# Side-chain swaps in an antibody Fv directed at a Beijerinckiaceae acylphosphatase

Target, acylphosphatase from Beijerinckiaceae: MTGAKWIVRVRIGGRVQGVGFRAWTEKEANARGIEGWVRNRSNGEVEALFAGPRDAVEALCAACWRGPAHAWVESVEIVEADAATLGGRSVGSGFRQIATI

Starting Fv, with heavy (HC) and light (LC) chains each numbered sequentially: VH: EVQLQESGPSLVKPSQTLSLTCSVTGDSITKDYYSWIRKFPGNKLEYMGYIIGLGFTIYHPSLKSRISITRDTSKNQYYLQLNSVTTEDTATYYCASLPDGVWGAGTTVTVSS VL: DIVLTQSPATLSVTPGDSVSLSCRASQSVYSKLHWYQQKSHESPRLLIKYASSLQSGIPSRFSGSGSGTDFTLSINSVETEDFGMYFCQQFYSVLPTFGGGTKLEIK

The two are predicted to dock like this:
Amino acid sequence: MTGAKWIVRVRIGGRVQGVGFRAWTEKEANARGIEGWVRNRSNGEVEALFAGPRDAVEALCAACWRGPAHAWVESVEIVEADAATLGGRSVGSGFRQIATI
Amino acid sequence: EVQLQESGPSLVKPSQTLSLTCSVTGDSITKDYYSWIRKFPGNKLEYMGYIIGLGFTIYHPSLKSRISITRDTSKNQYYLQLNSVTTEDTATYYCASLPDGVWGAGTTVTVSS
Amino acid sequence: DIVLTQSPATLSVTPGDSVSLSCRASQSVYSKLHWYQQKSHESPRLLIKYASSLQSGIPSRFSGSGSGTDFTLSINSVETEDFGMYFCQQFYSVLPTFGGGTKLEIK
Repeated sequence: MTGAKWIVRVRIGGRVQGVGFRAWTEKEANARGIEGWVRNRSNGEVEALFAGPRDAVEALCAACWRGPAHAWVESVEIVEADAATLGGRSVGSGFRQIATI
Repeated sequence: EVQLQESGPSLVKPSQTLSLTCSVTGDSITKDYYSWIRKFPGNKLEYMGYIIGLGFTIYHPSLKSRISITRDTSKNQYYLQLNSVTTEDTATYYCASLPDGVWGAGTTVTVSS
Repeated sequence: DIVLTQSPATLSVTPGDSVSLSCRASQSVYSKLHWYQQKSHESPRLLIKYASSLQSGIPSRFSGSGSGTDFTLSINSVETEDFGMYFCQQFYSVLPTFGGGTKLEIK
């Protein structure tokens, strides 16, 4: 039994880099009380980890299909994750952008 | 290539539940954003709701109390259930894949006694 | 709720004419707007993505323009197969909405 936050890993494909996606995600996540991180991937995707109440995480995942104004989203892949994937650094410290890999 | 096909009854009595199936071929329903949309007499389109990802659903606020969209990933099908129908629910019902802009052929459902 | 207003409601033309169909949004949807064609007894067909990007397989006589609140679908030299309904659809809001449609009919 757990009362823990629901955690997902999200990979977003399409024209999603260079359009303000990371900044948009950070703003939307903080507005919803969602913890985690967002980063660019060298393959052109945006990747994120969302941890928070299930309804809030679901809403943010749906919002990623829209993205920021100039994004063209073609895919959003969502996989459940656990607290170990937060790397400890993000737990209890809000939502932030992290380095490209 | 993604293809969608609706199936279900063409006639439903008032107060009953409308149940429709969308069969999807050419892609997995776990990867995309799958919708139910209906077209009323008079050509008005209404976006009823959608299902994404791990089964997350979003519904039109006016339908939220009586709509359910579900899926069976082993059959690559998703479903519409609309409870307590009235004659105002008479419409052509479409399933659609939002990313691809692909729609099923549509199925006309009449609600009458 | 984002309301899309399409005008005119009906447009009567002769094959060979060039036409423009208007879609106006009640608030900015940026470029998150699609155009669909629907002929009698058929499902909608996606014509234009993101206001101006022509969908694969759609004839080049179709084009889209606009952003924000004002959008236009243009058909250069209408062909007989083009008659039918045209809908705009915004996907900026959590729940997409459709315009009321424009009927393109033969004069």

All structures and outcomes below are computed predictions, not measurements.

## Trial 1. LC position 93

Swapping S to E at LC position 93 gives a loss of predicted affinity relative to the starting design, the first incumbent. LC S93, in CDR-L3, only grazes target R66. Glutamate might be expected to pair with that arginine, but the variant cannot be placed reliably on the target, so no such pairing is established. The serine stays.

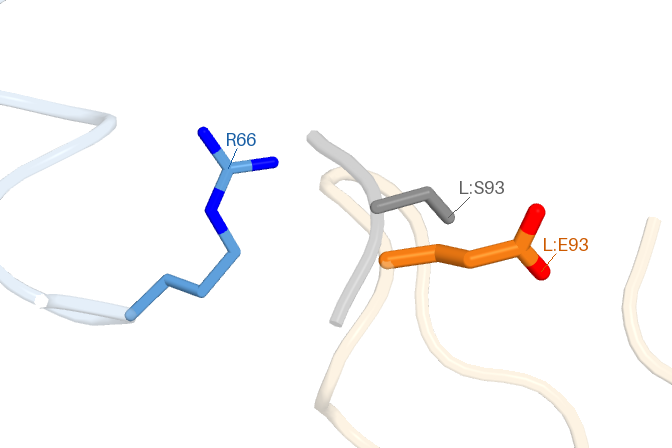
The swap of S to E at LC position 93 beside target R66, with the old side chain gray, the new one orange and the target blue. The close-ups each come from a single predicted structure, whose polar contacts are dashed; only those that persist from model to model count as bonds in the text.

## Trial 2. LC position 53

With S to G at LC position 53, the predicted hold on the target loosens. LC S53, in CDR-L2, rests against target loop residue W72. The variant's binding geometry is uncertain, but glycine leaves no side chain to meet the indole and may also make the binder's loop more flexible. The swap is dropped.

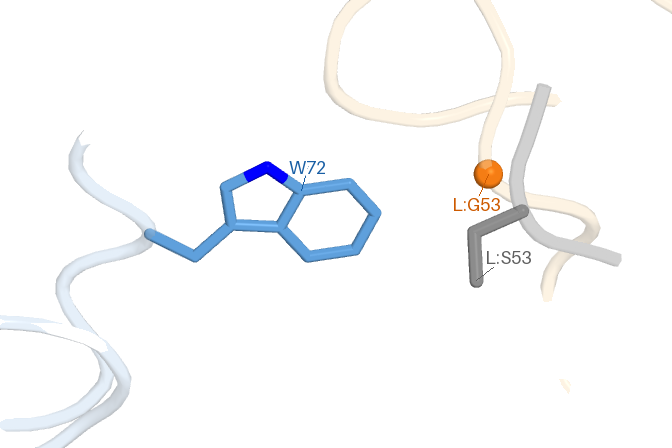
The swap of S to G at LC position 53, with target W72.

## Trial 3. LC positions 32, 50 and 94

Next to the incumbent, a variant with K to V at LC position 32, Y to V at LC position 50 and V to W at LC position 94 is predicted to bind worse. In the incumbent, LC K32 hydrogen-bonds to the backbone of target R66, P68 and A71 and lies against A69. LC Y50 leans on target W72 and hydrogen-bonds to the V73 backbone, while LC V94 skims target R66.

Valine side chains can make none of these hydrogen bonds, a plausible cost. The variant has no dependable placement, however, and the swaps cannot be judged separately. None is kept.

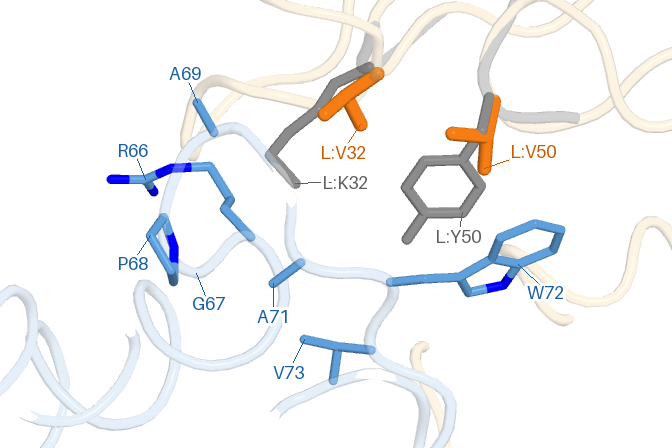
The swaps of K to V at LC position 32 and Y to V at LC position 50, laid onto the incumbent's pose along target R66 to A69 and A71 to V73.

## Trial 4. HC position 33 and LC position 32

Once Y to W at HC position 33 and K to N at LC position 32 are made, the modelled interaction is undermined. HC Y33, in CDR-H1, sits against target W65, where tryptophan would need more room. Asparagine can donate hydrogen bonds but lacks the reach and charge that LC K32 brings to the target backbone. Either swap could be responsible, and the variant's contacts are unresolved. Both are discarded.

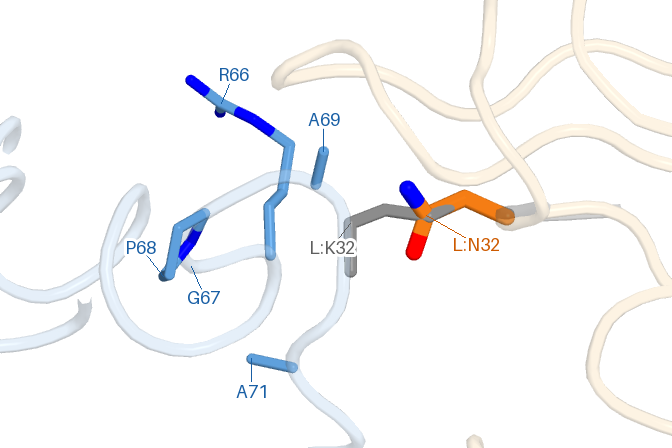
The swap of K to N at LC position 32, laid onto the incumbent's pose near target R66, P68, A69 and A71.

## Trial 5. HC positions 31 and 53, LC position 50

Combining K to F at HC position 31, G to I at HC position 53 and Y to I at LC position 50 lowers predicted affinity. HC K31 lightly brushes target W65 and V76, and HC G53 brushes target I78. Larger hydrophobic residues could in principle extend these contacts, but no credible complex emerges. Crowding where the glycine was, or loss of the LC Y50 ring and hydroxyl, may contribute. The incumbent stands.

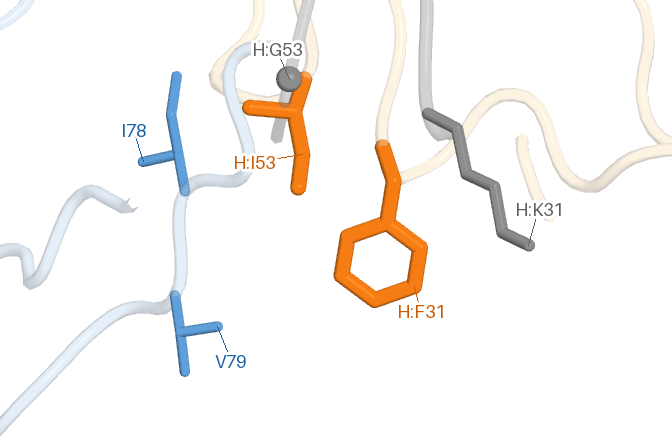
The swaps of K to F at HC position 31 and G to I at HC position 53, with target I78 and V79.

## Trial 6. LC position 49

With K to Y at LC position 49, the computed grip on the target weakens. LC K49 is a framework residue just before CDR-L2 and has no consistent contact with the target. The swap trades a flexible, charged side chain for a bulky ring and leaves the binding mode uncertain. The contacts do not explain the result, and the lysine is retained.

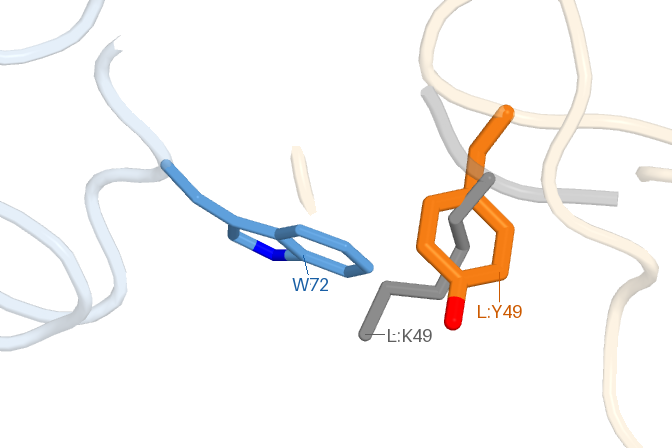
The swap of K to Y at LC position 49, with target W72.

## Trial 7. LC position 93

Compared with the incumbent, the variant with S to L at LC position 93 is expected to bind worse. The serine's marginal contact with target R66 gives way to an ill-defined complex. Since acidic and hydrophobic replacements both lose, this part of CDR-L3 may prefer a small residue. LC S93 remains.

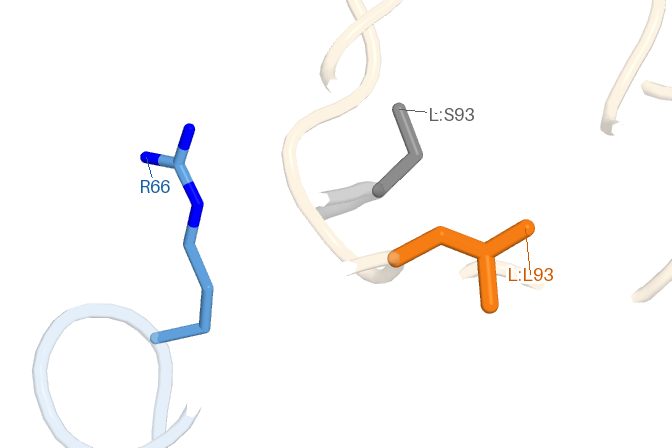
The swap of S to L at LC position 93, with target R66.

## Trial 8. LC position 32

Once K to Y is made at LC position 32, the predicted interaction is weakened. No trustworthy placement is obtained, but this swap isolates the CDR-L1 lysine. Its amine probably serves the backbone carbonyls of target R66, P68 and A71, where a helix ends and a loop begins. A rigid, neutral tyrosine would struggle to reach them together. The lysine stays.

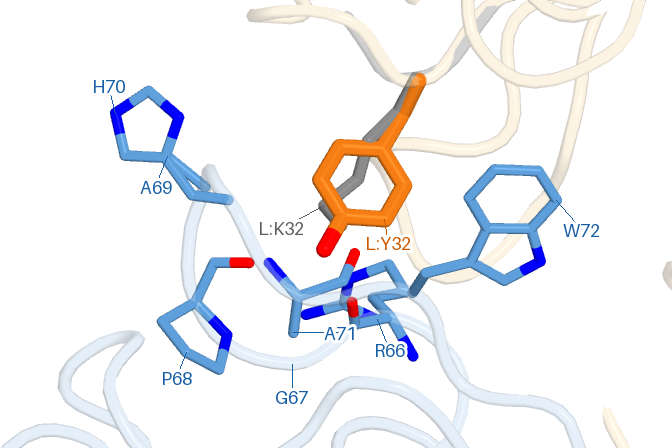
The swap of K to Y at LC position 32, laid onto the incumbent's pose beside target R66 to W72.

## Trial 9. HC position 53, LC positions 30 and 32

The variant with G to L at HC position 53, Y to A at LC position 30 and K to V at LC position 32 shows a loss of predicted affinity. It adds bulk near target I78, removes the LC Y30 ring that covers target A69, and gives up the lysine's hydrogen-bonding amine. The last change could suffice, given trial 8, but the complex is poorly defined and the effects are inseparable. All are set aside.

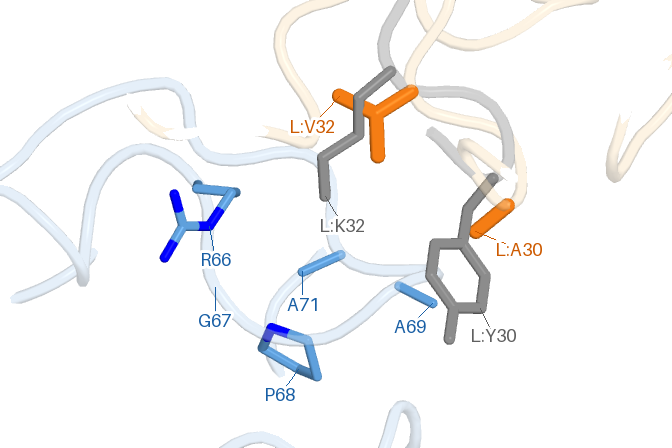
The swaps of K to V at LC position 32 and Y to A at LC position 30, with target R66, P68, A69 and A71.

## Trial 10. LC position 31

With S to E at LC position 31, the predicted hold on the target tightens. LC S31, in CDR-L1, makes no lasting target contact, whereas the longer glutamate just reaches target H70 and W72. Elsewhere, LC K49 gains a salt bridge with target E74. An acid may suit this spot because the histidine and tryptophan rings offer hydrogen-bond donors and target R15 is nearby. The variant becomes the incumbent.

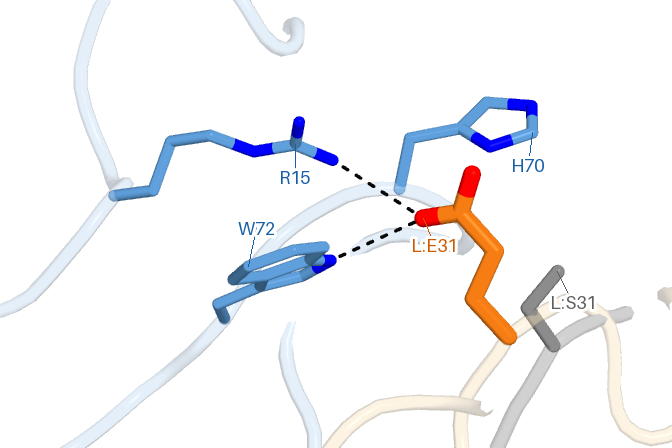
The swap of S to E at LC position 31, with target R15, H70 and W72.

## Trial 11. HC position 33

Next to the incumbent, the variant with Y to R at HC position 33 is modelled to bind better. Arginine lies against target W65 as the tyrosine did, so the contact does not require an aromatic partner. A flexible side chain may fit the indole more easily. LC Y92 also settles against target R66, while the salt bridge between LC K49 and target E74 disappears, so the gain may be partly indirect. HC R33 is carried forward.

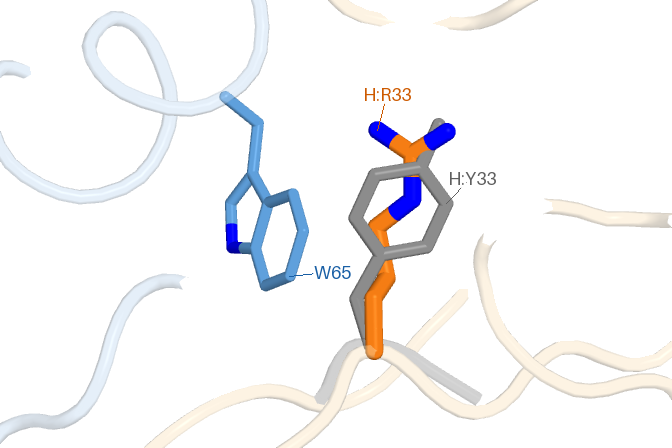
The swap of Y to R at HC position 33, with target W65.

## Trial 12. HC position 52 and LC position 96

Once I to F at HC position 52 and P to D at LC position 96 are made, the computed interaction is strengthened. HC I52, in CDR-H2, meets target helix residues C61, A62 and W65. Phenylalanine keeps these contacts and extends to I78 on the neighboring strand, plausibly filling the hydrophobic patch more completely. Neither proline nor aspartate at LC position 96 engages the target consistently. The swaps are not tested apart, and both enter the incumbent.

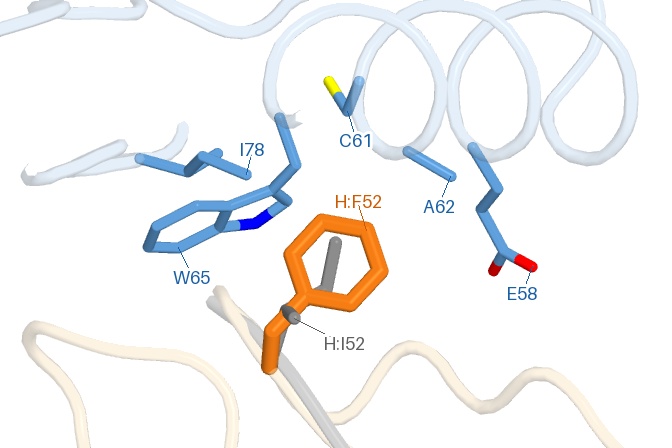
The swap of I to F at HC position 52, with target E58, C61, A62, W65 and I78.

## Trial 13. LC position 94

Swapping V to I at LC position 94 leaves predicted affinity about level. In the incumbent, this CDR-L3 valine has no regular target contact. Isoleucine, longer by a carbon, reaches target A62, but this small nonpolar contact apparently adds little. The incumbent keeps its valine.

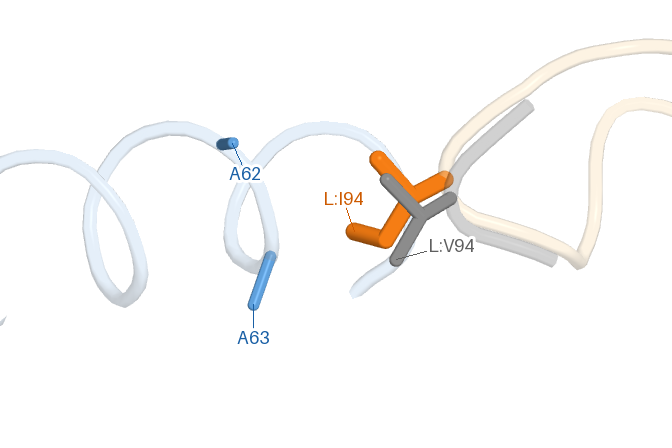
The swap of V to I at LC position 94, with target A62 and A63.

## Trial 14. LC position 92

With Y to H at LC position 92, the modelled hold on the target is essentially unchanged. LC Y92 lies against target R66, and the smaller histidine only glances it. Close contact between this ring and the arginine therefore seems to contribute little. The swap is not adopted.

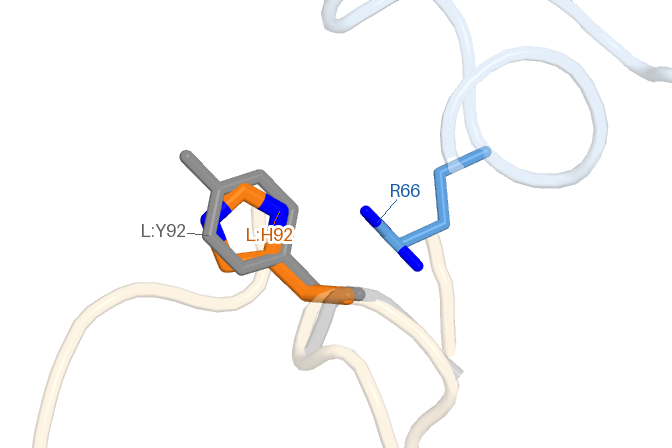
The swap of Y to H at LC position 92, with target R66.

## Trial 15. LC position 32

Next to the incumbent, the variant with K to E at LC position 32 is predicted to bind far worse. Here LC K32 hydrogen-bonds to the backbone of target R66 and A71 and rests against R66 and A69. The variant has no reliable binding geometry. A carboxylate cannot donate hydrogen bonds and would likely be repelled by the carbonyl oxygens, despite the nearby arginine. The lysine is kept.

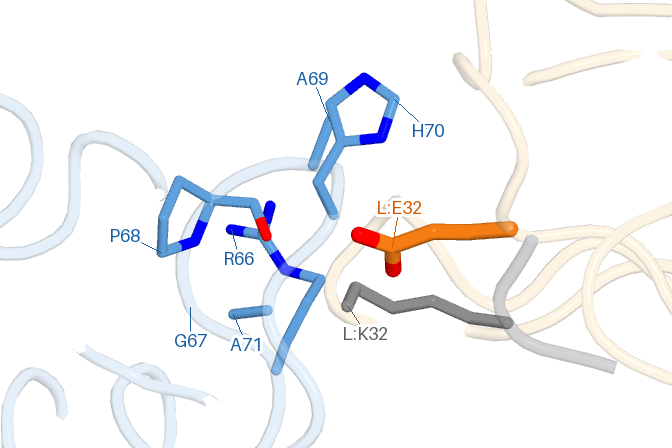
The swap of K to E at LC position 32, with target R66 to A71.

## Trial 16. HC positions 52 and 53, LC position 92

Once F to Y at HC position 52, G to I at HC position 53 and Y to L at LC position 92 are made, the predicted interaction is severely undermined. The first swap adds a hydroxyl to the ring that meets target C61, A62, W65 and I78. The second adds a branched side chain beside target I78, and the third removes the ring lying against target R66.

A buried hydroxyl or crowding in CDR-H2 could be costly, but the variant cannot be positioned with confidence and no swap is isolated. None is retained.

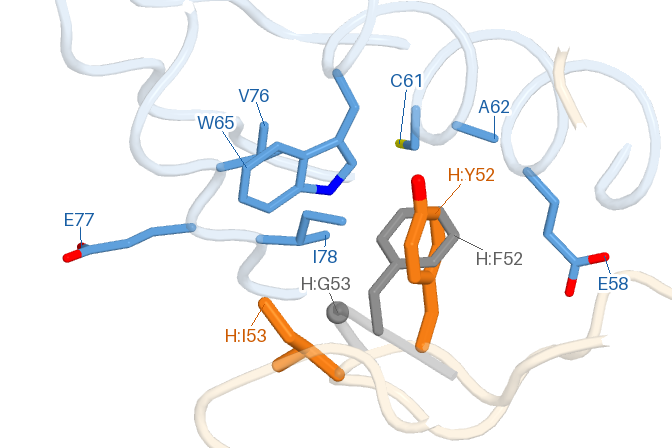
The swaps of F to Y at HC position 52 and G to I at HC position 53, with target C61, A62, W65 and I78 among the residues drawn.

## Trial 17. HC positions 29 and 33, LC position 94

Combining I to V at HC position 29, R to L at HC position 33 and V to I at LC position 94 gives a gain in predicted affinity. HC position 29 has no persistent target contact before or after. HC L33 maintains the contact with target W65, for which a nonpolar side chain is a natural partner. LC I94 reaches target A62, and its backbone hydrogen-bonds to target R66.

The contacts around that arginine are reorganized. LC S93 gains a backbone hydrogen bond to it and LC D96 a salt bridge, while LC K32 and Y92 cease to rest against it. This polar network may underlie the gain, but no single swap can be credited, and the isoleucine alone made little difference in trial 13. All three are kept.

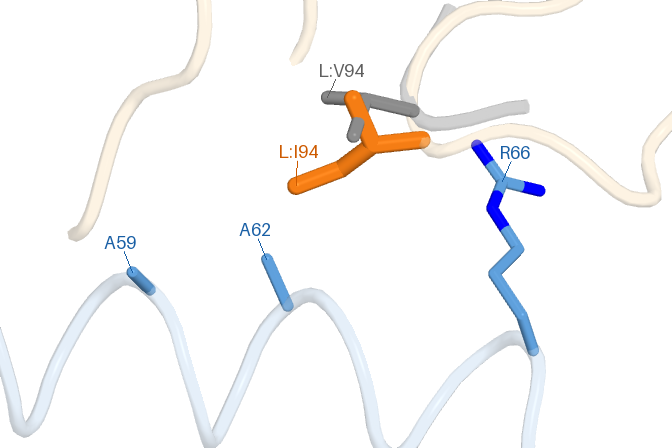
The swap of V to I at LC position 94, with target A59, A62 and R66.

## The final design and what the predictions favor

The trial 17 variant is the best overall, with a confidently modelled interface and far better predicted binding than the starting design. It carries HC V29, L33 and F52 and LC E31, I94 and D96.

Final sequence: VH: EVQLQESGPSLVKPSQTLSLTCSVTGDSVTKDLYSWIRKFPGNKLEYMGYIFGLGFTIYHPSLKSRISITRDTSKNQYYLQLNSVTTEDTATYYCASLPDGVWGAGTTVTVSS VL: DIVLTQSPATLSVTPGDSVSLSCRASQSVYEKLHWYQQKSHESPRLLIKYASSLQSGIPSRFSGSGSGTDFTLSINSVETEDFGMYFCQQFYSILDTFGGGTKLEIK

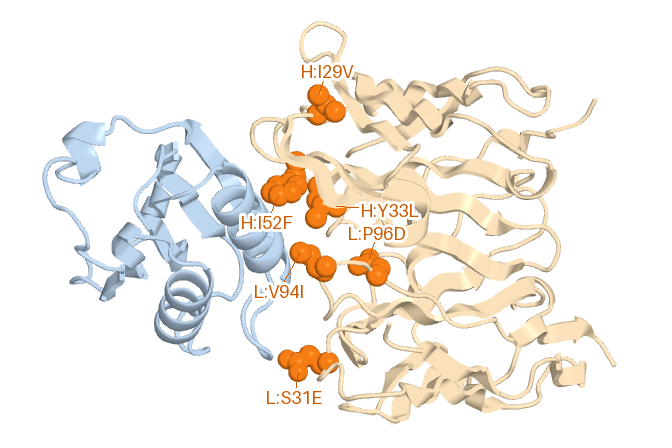
The final complex, with the target pale blue, the binder pale orange and side chains that differ from the start as orange spheres.

On the HC side, the predictions favor nonpolar cover for the target's helix and adjacent strands. HC F52 spans target C61, A62, W65 and I78, with HC L33 and P99 also against W65 and HC I58 against A62. HC L54 and F56 extend this cover over target W6 and I78.

On the LC side, they favor precisely placed polar groups. LC K32 supplies a long, positively charged donor to the backbone of target R66, P68 and A71. An acid suits LC position 31, which in the final model forms a salt bridge with target R15 and hydrogen-bonds to H70 and W72. Target R66 is met by an acid at LC position 96 and the backbone of LC S93 and I94. LC Y30 covers target A69, and LC Y50 and S53 flank target W72.

The predictions argue against replacing LC K32, above all with an acid, and against glutamate or leaucine-sized bulk at LC position 93, glycine at LC position 53 and tyrosine at LC position 49. Enlarging HC G53 or replacing LC Y50 also looks unfavorable, although those swaps are tested only in combination.